Mutating a nanobody against an Aliiroseovarius DUF6314 protein

The target is a DUF6314 domain-containing protein from Aliiroseovarius.

Target sequence: MRLADFLGEWQIEREVAEETGAVHRLSGAAVFSAEPGGLLYREEGQLVTENGASFAASRVYHWCGLGDGRVKVLFADGRDFHMIDLTVAQPEDLHWCDPDQYRVSFDFSLWPTWQSVWNVSGPRKGYRMVTRYRR

Starting nanobody, numbered sequentially along the chain: EVQLQASGGGLVQAGGSLRLSCAASRSFLSSATQGWYRQAPGKQRELVASITKGGKINYPDSVKGRFAISRDNAENTVYLQMNSLKPEDTAVYYCNTEDHLEEQFWGQGTQVTVSS

Folding the sequences together gives this model.
Amino acid sequence: MRLADFLGEWQIEREVAEETGAVHRLSGAAVFSAEPGGLLYREEGQLVTENGASFAASRVYHWCGLGDGRVKVLFADGRDFHMIDLTVAQPEDLHWCDPDQYRVSFDFSLWPTWQSVWNVSGPRKGYRMVTRYRR
Amino acid sequence: EVQLQASGGGLVQAGGSLRLSCAASRSFLSSATQGWYRQAPGKQRELVASITKGGKINYPDSVKGRFAISRDNAENTVYLQMNSLKPEDTAVYYCNTEDHLEEQFWGQGTQVTVSS
Repeated sequence: MRLADFLGEWQIEREVAEETGAVHRLSGAAVFSAEPGGLLYREEGQLVTENGASFAASRVYHWCGLGDGRVKVLFADGRDFHMIDLTVAQPEDLHWCDPDQYRVSFDFSLWPTWQSVWNVSGPRKGYRMVTRYRR
Repeated sequence: EVQLQASGGGLVQAGGSLRLSCAASRSFLSSATQGWYRQAPGKQRELVASITKGGKINYPDSVKGRFAISRDNAENTVYLQMNSLKPEDTAVYYCNTEDHLEEQFWGQGTQVTVSS
């Protein structure tokens, strides 16, 4: 995969499964647009909780190409977040936020359909978040 | 239970005060940063106050010295004390939470109307 392959609009479907058994779902769109050094990732969607409550959801990241097939993902303010190795079909990384562990994995093997999985674990929380992308 | 309900809005005369409150989520939406935003008709939604997990507080110049954000960690509730209200503060006020992945979630807003 190359960073430019992500450019444009993607439909997203997300499922969040909490340790407690609660399941929440999000649908929306993610847009990659060109910017200096890489792509701006902007996501917007509607989260519907298991009990039917609904929330608008959004997030913004910078996907910065490193020139060797790796992408450094930054938060909107430029702080380091995680890495993606686009030379691998199923890359993984870890984002530590004491006392919780945030582990991400991607799967590009069914391109142009792809997914991300966040597994979050800690003393007082646990959930798995799967986001599926298609266009 | 997941909640982000802003309450405490209403009609108030210029120079008056209001206190808004917002119950934050107790699930995966547990926040690193909690905040208040507002949107007047025909304008973009703008930050009014934020407080990080570590307690760092931020205000834009338009409300600094008049508004105060606070948090009750025992009740997972965030407050916005609004003093010296002006007609230009009239807007729908939204409570948000931002998780550790910096995904922002928005609940229902509460109307604040400041009469001249």

All structures and binding outcomes here are computed predictions, not laboratory measurements.

Trial 1 makes E102T and F105I in the binder's CDR3 loop. E102 forms a salt bridge with target R79 and touches F75, while F105 rests on target L47 and A57. Here the pair sharply lowers predicted binding. No reliable pose emerges. Losing the charge pair or the ring could be responsible.

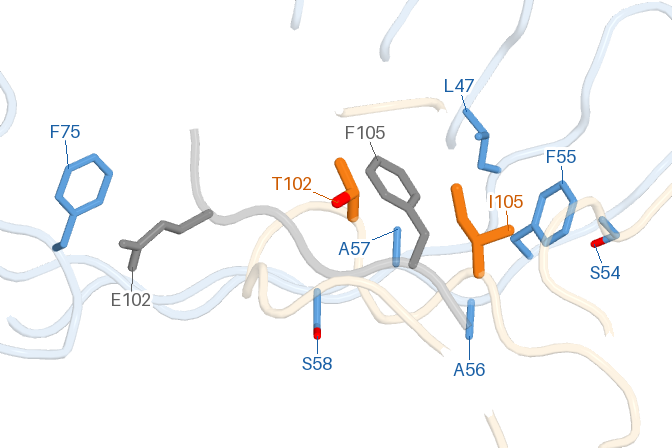
E102T and F105I overlaid on the parent pose, with old side chains gray, new ones orange, and target residues, including L47, A57 and F75, blue. These views use one predicted model apiece and draw its polar contacts as dashes; the discussion ignores those that don't recur across predictions.

Trial 2 combines S30T, L101D and E103D. S30, in CDR1, grazes target K125, L101 sits against target F81, Y102 and W118, and E103 pairs with target R14 near E43. The set seems to hurt modelled binding badly, and the binder has no convincing placement. Aspartate probably suits the aromatic site around 101 poorly, though its effect is not isolated.

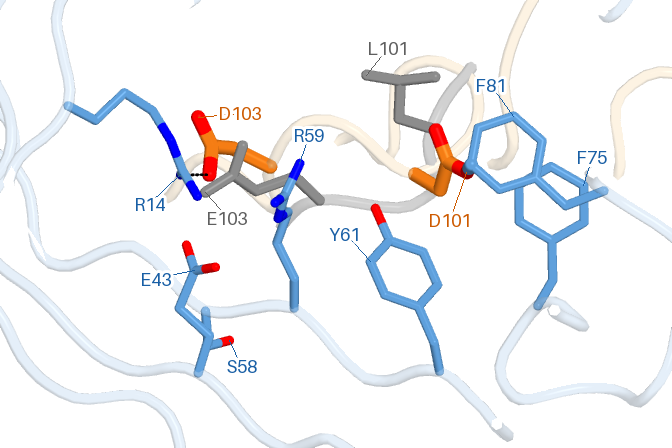
L101D and E103D with target R14, E43, Y61 and F81.

Trial 3 makes H100K, at a CDR3 residue touching target C97 and Y102. Predicted affinity improves, and this becomes the parent sequence. Lysine keeps both partners. Elsewhere, binder L29 gains target F55, and binder V2 leaves target T49 and F55. These shifts do not clearly explain the gain.

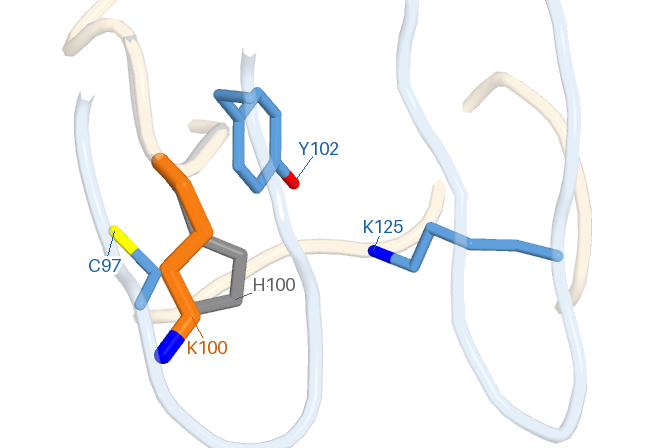
H100K with target C97, Y102 and K125.

Trial 4 makes S27T and F28Y in CDR1. S27 brushes target E18, and F28 lies across target V16, E18, H24 and L47. Put simply, this binder is expected to stick far less tightly. Its pose is uncertain, so no contacts explain why such conservative changes cost so much.

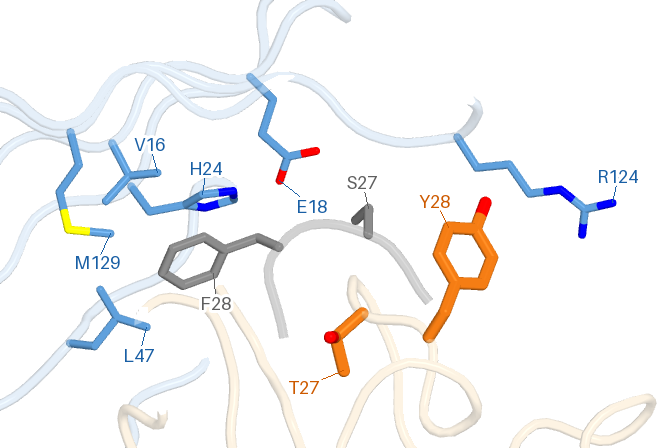
S27T and F28Y overlaid on the parent pose, with target V16, E18, H24 and L47.

Trial 5 combines K100E, L101S and F105P. K100 touches target C97 and Y102, L101 the target's aromatic cluster, and F105 target L47 and A57. Computed affinity falls steeply relative to the parent sequence, with no dependable pose. Removing two hydrophobic side chains is a plausible cause, and proline may also distort the backbone.

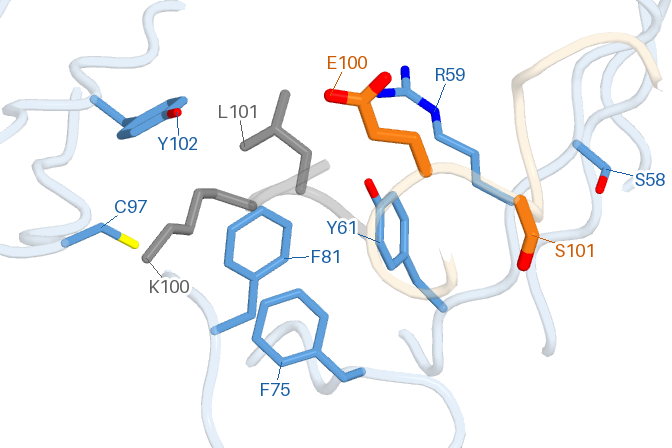
K100E and L101S overlaid on the parent pose, with target F81, C97 and Y102.

Trial 6 makes F28R, E103W and Q104S. F28 covers the patch around target V16, E103 pairs with target R14, and Q104 shares a backbone hydrogen bond with target S58. Predicted binding is greatly reduced. The binder docks differently: W103 meets target V16, H24, L47, Y127 and M129, R28 just reaches target R124, and S104 has no lasting contact. Tryptophan may be taking over the patch that F28 vacates.

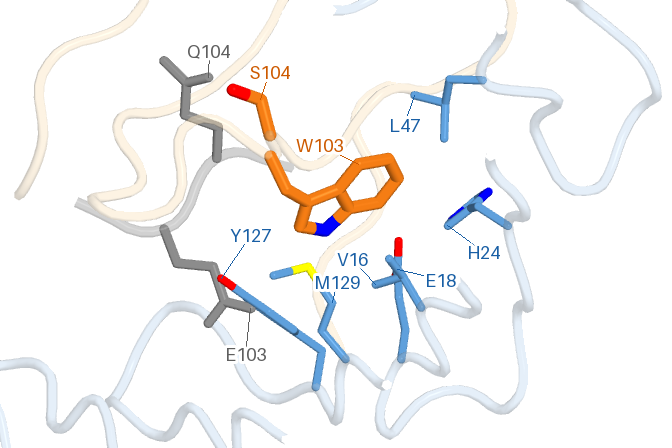
E103W and Q104S, with the parent overlaid on the variant's pose, beside target V16, H24, L47 and Y127.

Trial 7 combines F28I, L29T and L101V. F28 lies on the target's V16 patch, L29 on target L47 and F55, and L101 in the aromatic cluster. Here the mutations lower modelled binding severely, leaving no trustworthy pose. Valine may be too short for the cluster, but the CDR1 changes could also contribute.

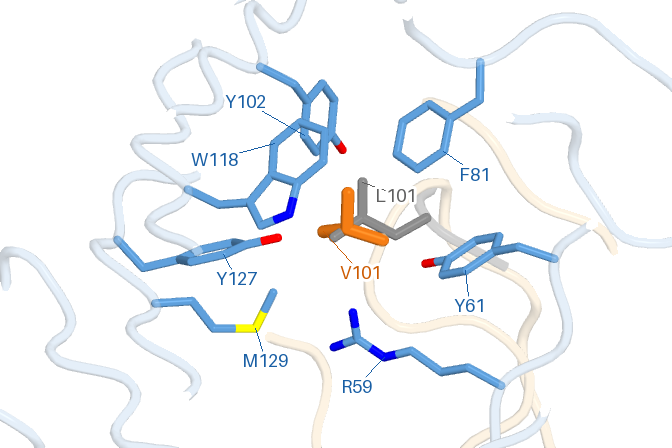
L101V with target Y61, F81, Y102 and W118.

Trial 8 makes F28Y, L29F and K100L. F28 and L29 share target L47, L29 also touches target F55, and K100 meets target C97 and Y102. The combination seems to hurt predicted binding greatly. Y28 trades target L47 for Y127, F29 trades target F55 for T49, and L100 keeps lysine's partners. Larger CDR1 side chains may fit poorly. Both variants carrying F28Y fare badly, although neither tests it alone.

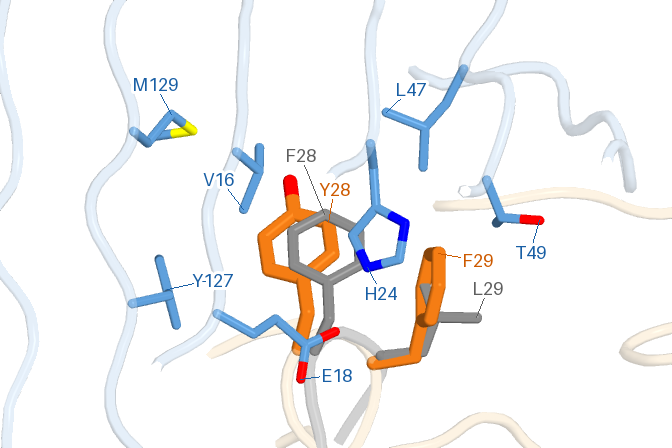
F28Y and L29F with target V16, H24, L47, T49 and Y127.

Trial 9 combines F28I, S30Y and E103I. F28 covers the target's V16 patch, S30 has no consistent partner, and E103 pairs with target R14, touches A57 and R59, and lies near the like-charged E43. Computed affinity is much improved, and all three mutations enter the parent sequence.

I28 makes no stable contact, Y30 hydrogen-bonds to target E18 and leans on K125, and I103 sits against target R59 and M129. Tyrosine probably gives CDR1 a new foothold, while isoleucine may relieve enough repulsion from target E43 to offset the lost salt bridge. Their contributions cannot be separated.

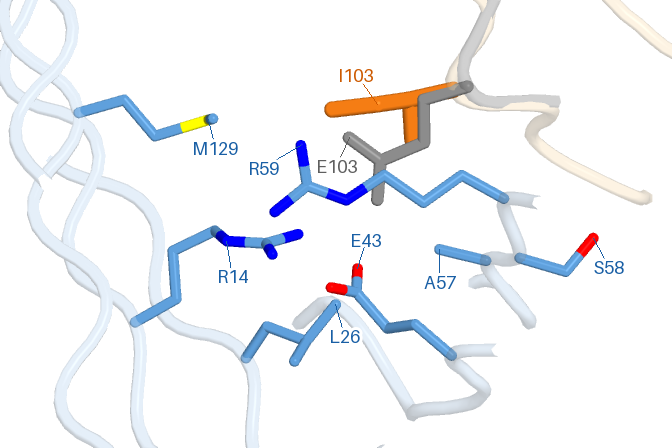
E103I with target R14, E43, R59 and M129.

Trial 10 makes Q104P, where the binder's backbone hydrogen-bonds to that of target S58. Put simply, the binder is predicted to hold far less tightly. No credible pose remains. Proline lacks an amide hydrogen and restricts the backbone, so it likely breaks the pairing with this target strand.

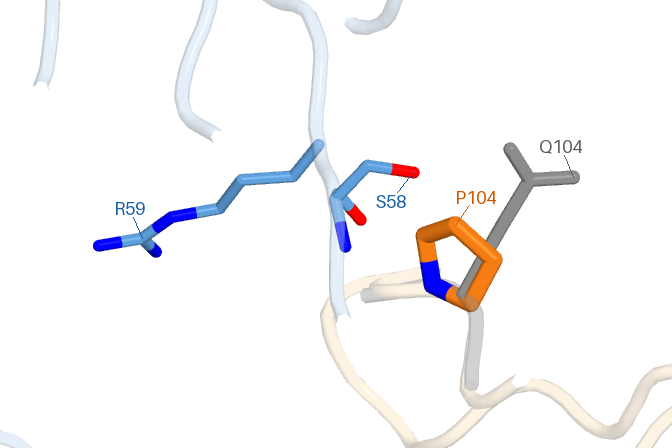
Q104P overlaid on the parent pose, with target S58 and R59.

Trial 11 makes D99N and Q104H in CDR3. D99 skims target Y127, and Q104 holds the backbone bond to target S58. Predicted affinity rises, and both mutations join the parent sequence. Both contacts persist, while binder I28 gains target F55 and binder L29 gains target V16. The benefit may be indirect, since contacts at the mutated positions do not explain it.

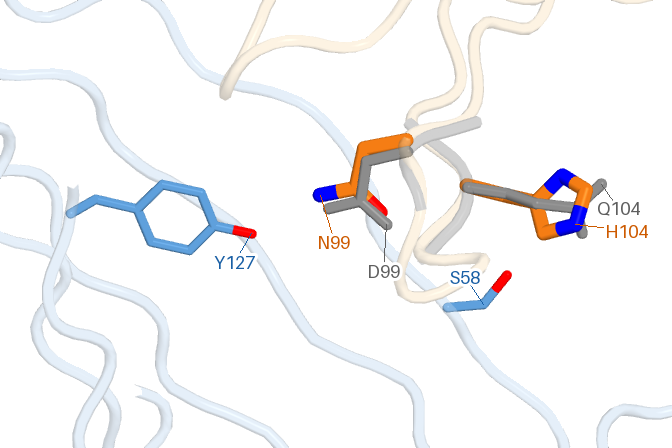
D99N and Q104H with target S58 and Y127.

Trial 12 makes K100G, at the side chain lying on target C97 and Y102. Modelled binding is about unchanged, and the parent sequence keeps lysine. Glycine only grazes target F75 and Y102. Lysine's packing therefore looks dispensable, and the gain in trial 3 may owe more to removing histidine.

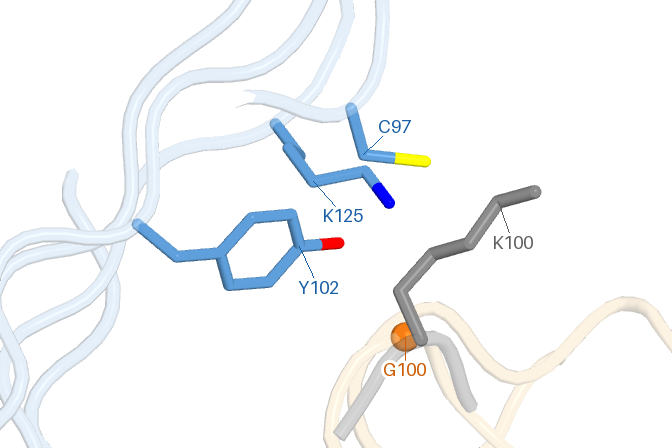
K100G with target C97, Y102 and K125.

Trial 13 makes Y30H and I103W. Y30 now rests on target E18, K125 and Y127, and I103 on target R59 and M129. Here the pair keeps predicted binding roughly steady and is not carried forward. H30 hydrogen-bonds to target E18 and retains the other two partners. W103 adds target R14, V16, L26, L47, A57 and S58, and binder K53 approaches the like-charged target R124. There appears to be room for tryptophan, but the wider contact brings no net gain.

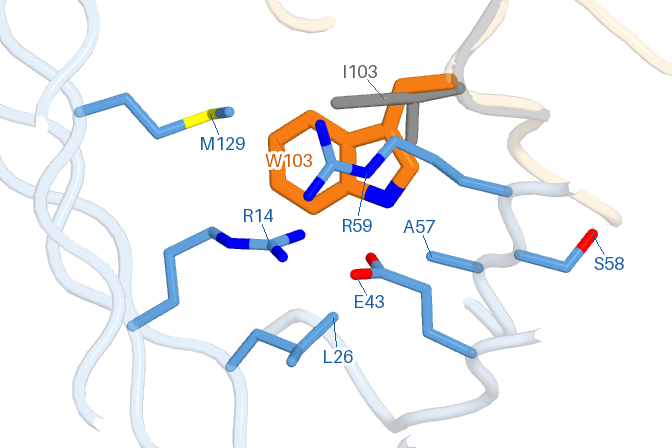
I103W with target R14, L26, A57, R59 and M129.

Trial 14 makes N99I, at a residue in faint contact with target Y127. The mutation seems to hurt computed binding. Isoleucine touches that tyrosine just as lightly. Binder F105 gains target F55, but binder L101 loses target M129 and binder E102 nears the acidic target D77. The branched side chain may nudge CDR3 into a poorer fit.

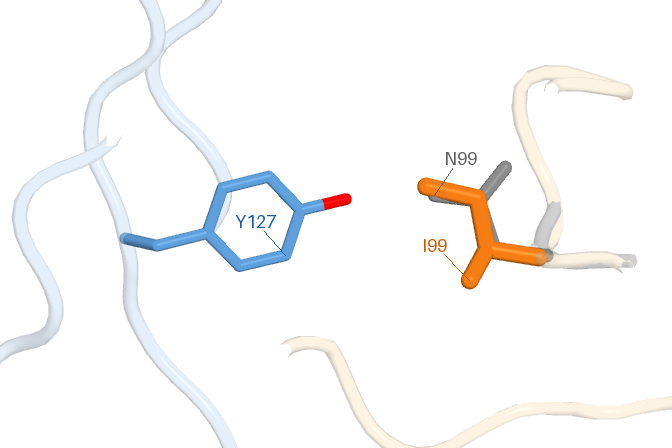
N99I with target Y127.

Trial 15 makes L101N. Leucine nestles among target F81, Y102, W118 and M129, with a backbone hydrogen bond to target Y61. Predicted affinity is reduced. Asparagine keeps the hydrogen bond but packs only against target Y102, and binder E102 again nears target D77. This single change suggests that the cluster needs a hydrophobic side chain, consistent with the earlier aspartate and serine variants.

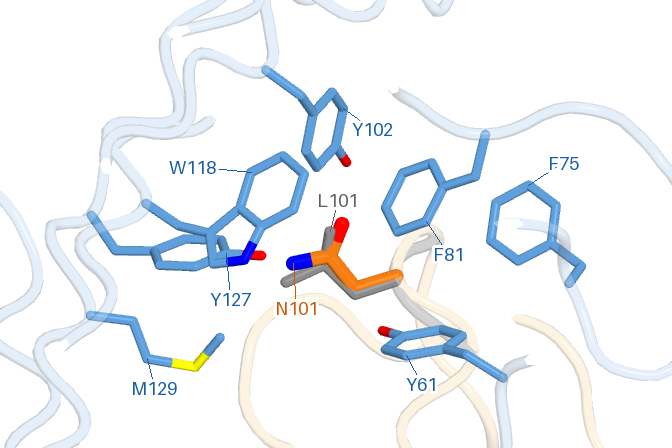
L101N with target Y61, F81, Y102, W118 and M129.

Trial 16 combines E102Y, H104W and F105V. E102 contacts target F75 and R79, H104 bonds to the backbone of target S58, and F105 covers target L47 and A57. Relative to the parent sequence, expected affinity falls sharply, and the binder cannot be placed reliably. As in trial 1, the salt bridge and the F105 ring disappear together. Either loss, or the bulk at 104, could be the cause.

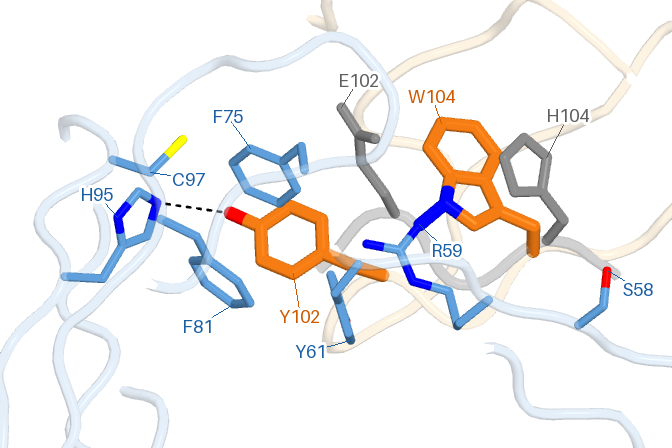
E102Y and H104W with target S58, R59, F75 and F81.

Trial 17 makes I103F, where isoleucine touches target R59 and M129. Predicted binding is essentially unchanged, and the parent sequence stays. Phenylalanine keeps both partners and adds target R14, L26 and A57. As with tryptophan in trial 13, extra bulk seems tolerated but unrewarded.

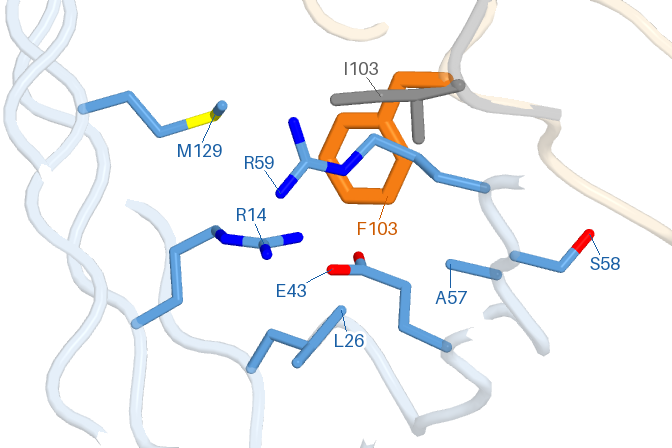
I103F with target R14, L26, A57, R59 and M129.

The best design comes from trial 11 and carries F28I, S30Y, D99N, H100K, E103I and Q104H. It is predicted to bind far better than the starting nanobody, through a confidently modelled interface.

Final sequence: EVQLQASGGGLVQAGGSLRLSCAASRSILYSATQGWYRQAPGKQRELVASITKGGKINYPDSVKGRFAISRDNAENTVYLQMNSLKPEDTAVYYCNTENKLEIHFWGQGTQVTVSS

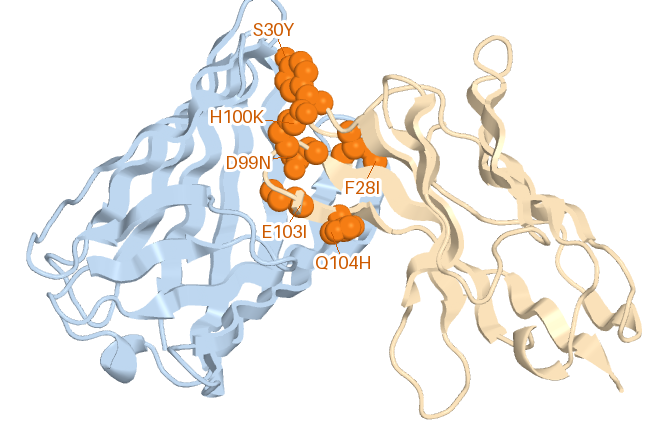
The final complex, with the target pale blue, the binder pale orange, and side chains that differ from the start as orange spheres.

The predictions favor an interface carried mainly by CDR3 and the adjoining framework, with the backbones of binder H104 and W106 bonded to target S58 and A56. The clearest side-chain preference is leucine at binder 101, against target F81, Y102, W118 and M129. Glutamate at 102, paired with target R79, and phenylalanine at 105, on target L47 and A57, look worth keeping, though they are only changed alongside other residues.

In the final background, binder 103 suits a hydrophobic residue, and isoleucine is large enough. Binder 30 suits a polar ring that reaches target E18, K125 and Y127. Lysine and glycine serve about equally at 100. The predictions argue against polar residues at 101, proline at 104 and isoleucine at 99, and less certainly against valine at 101 and tyrosine at 28.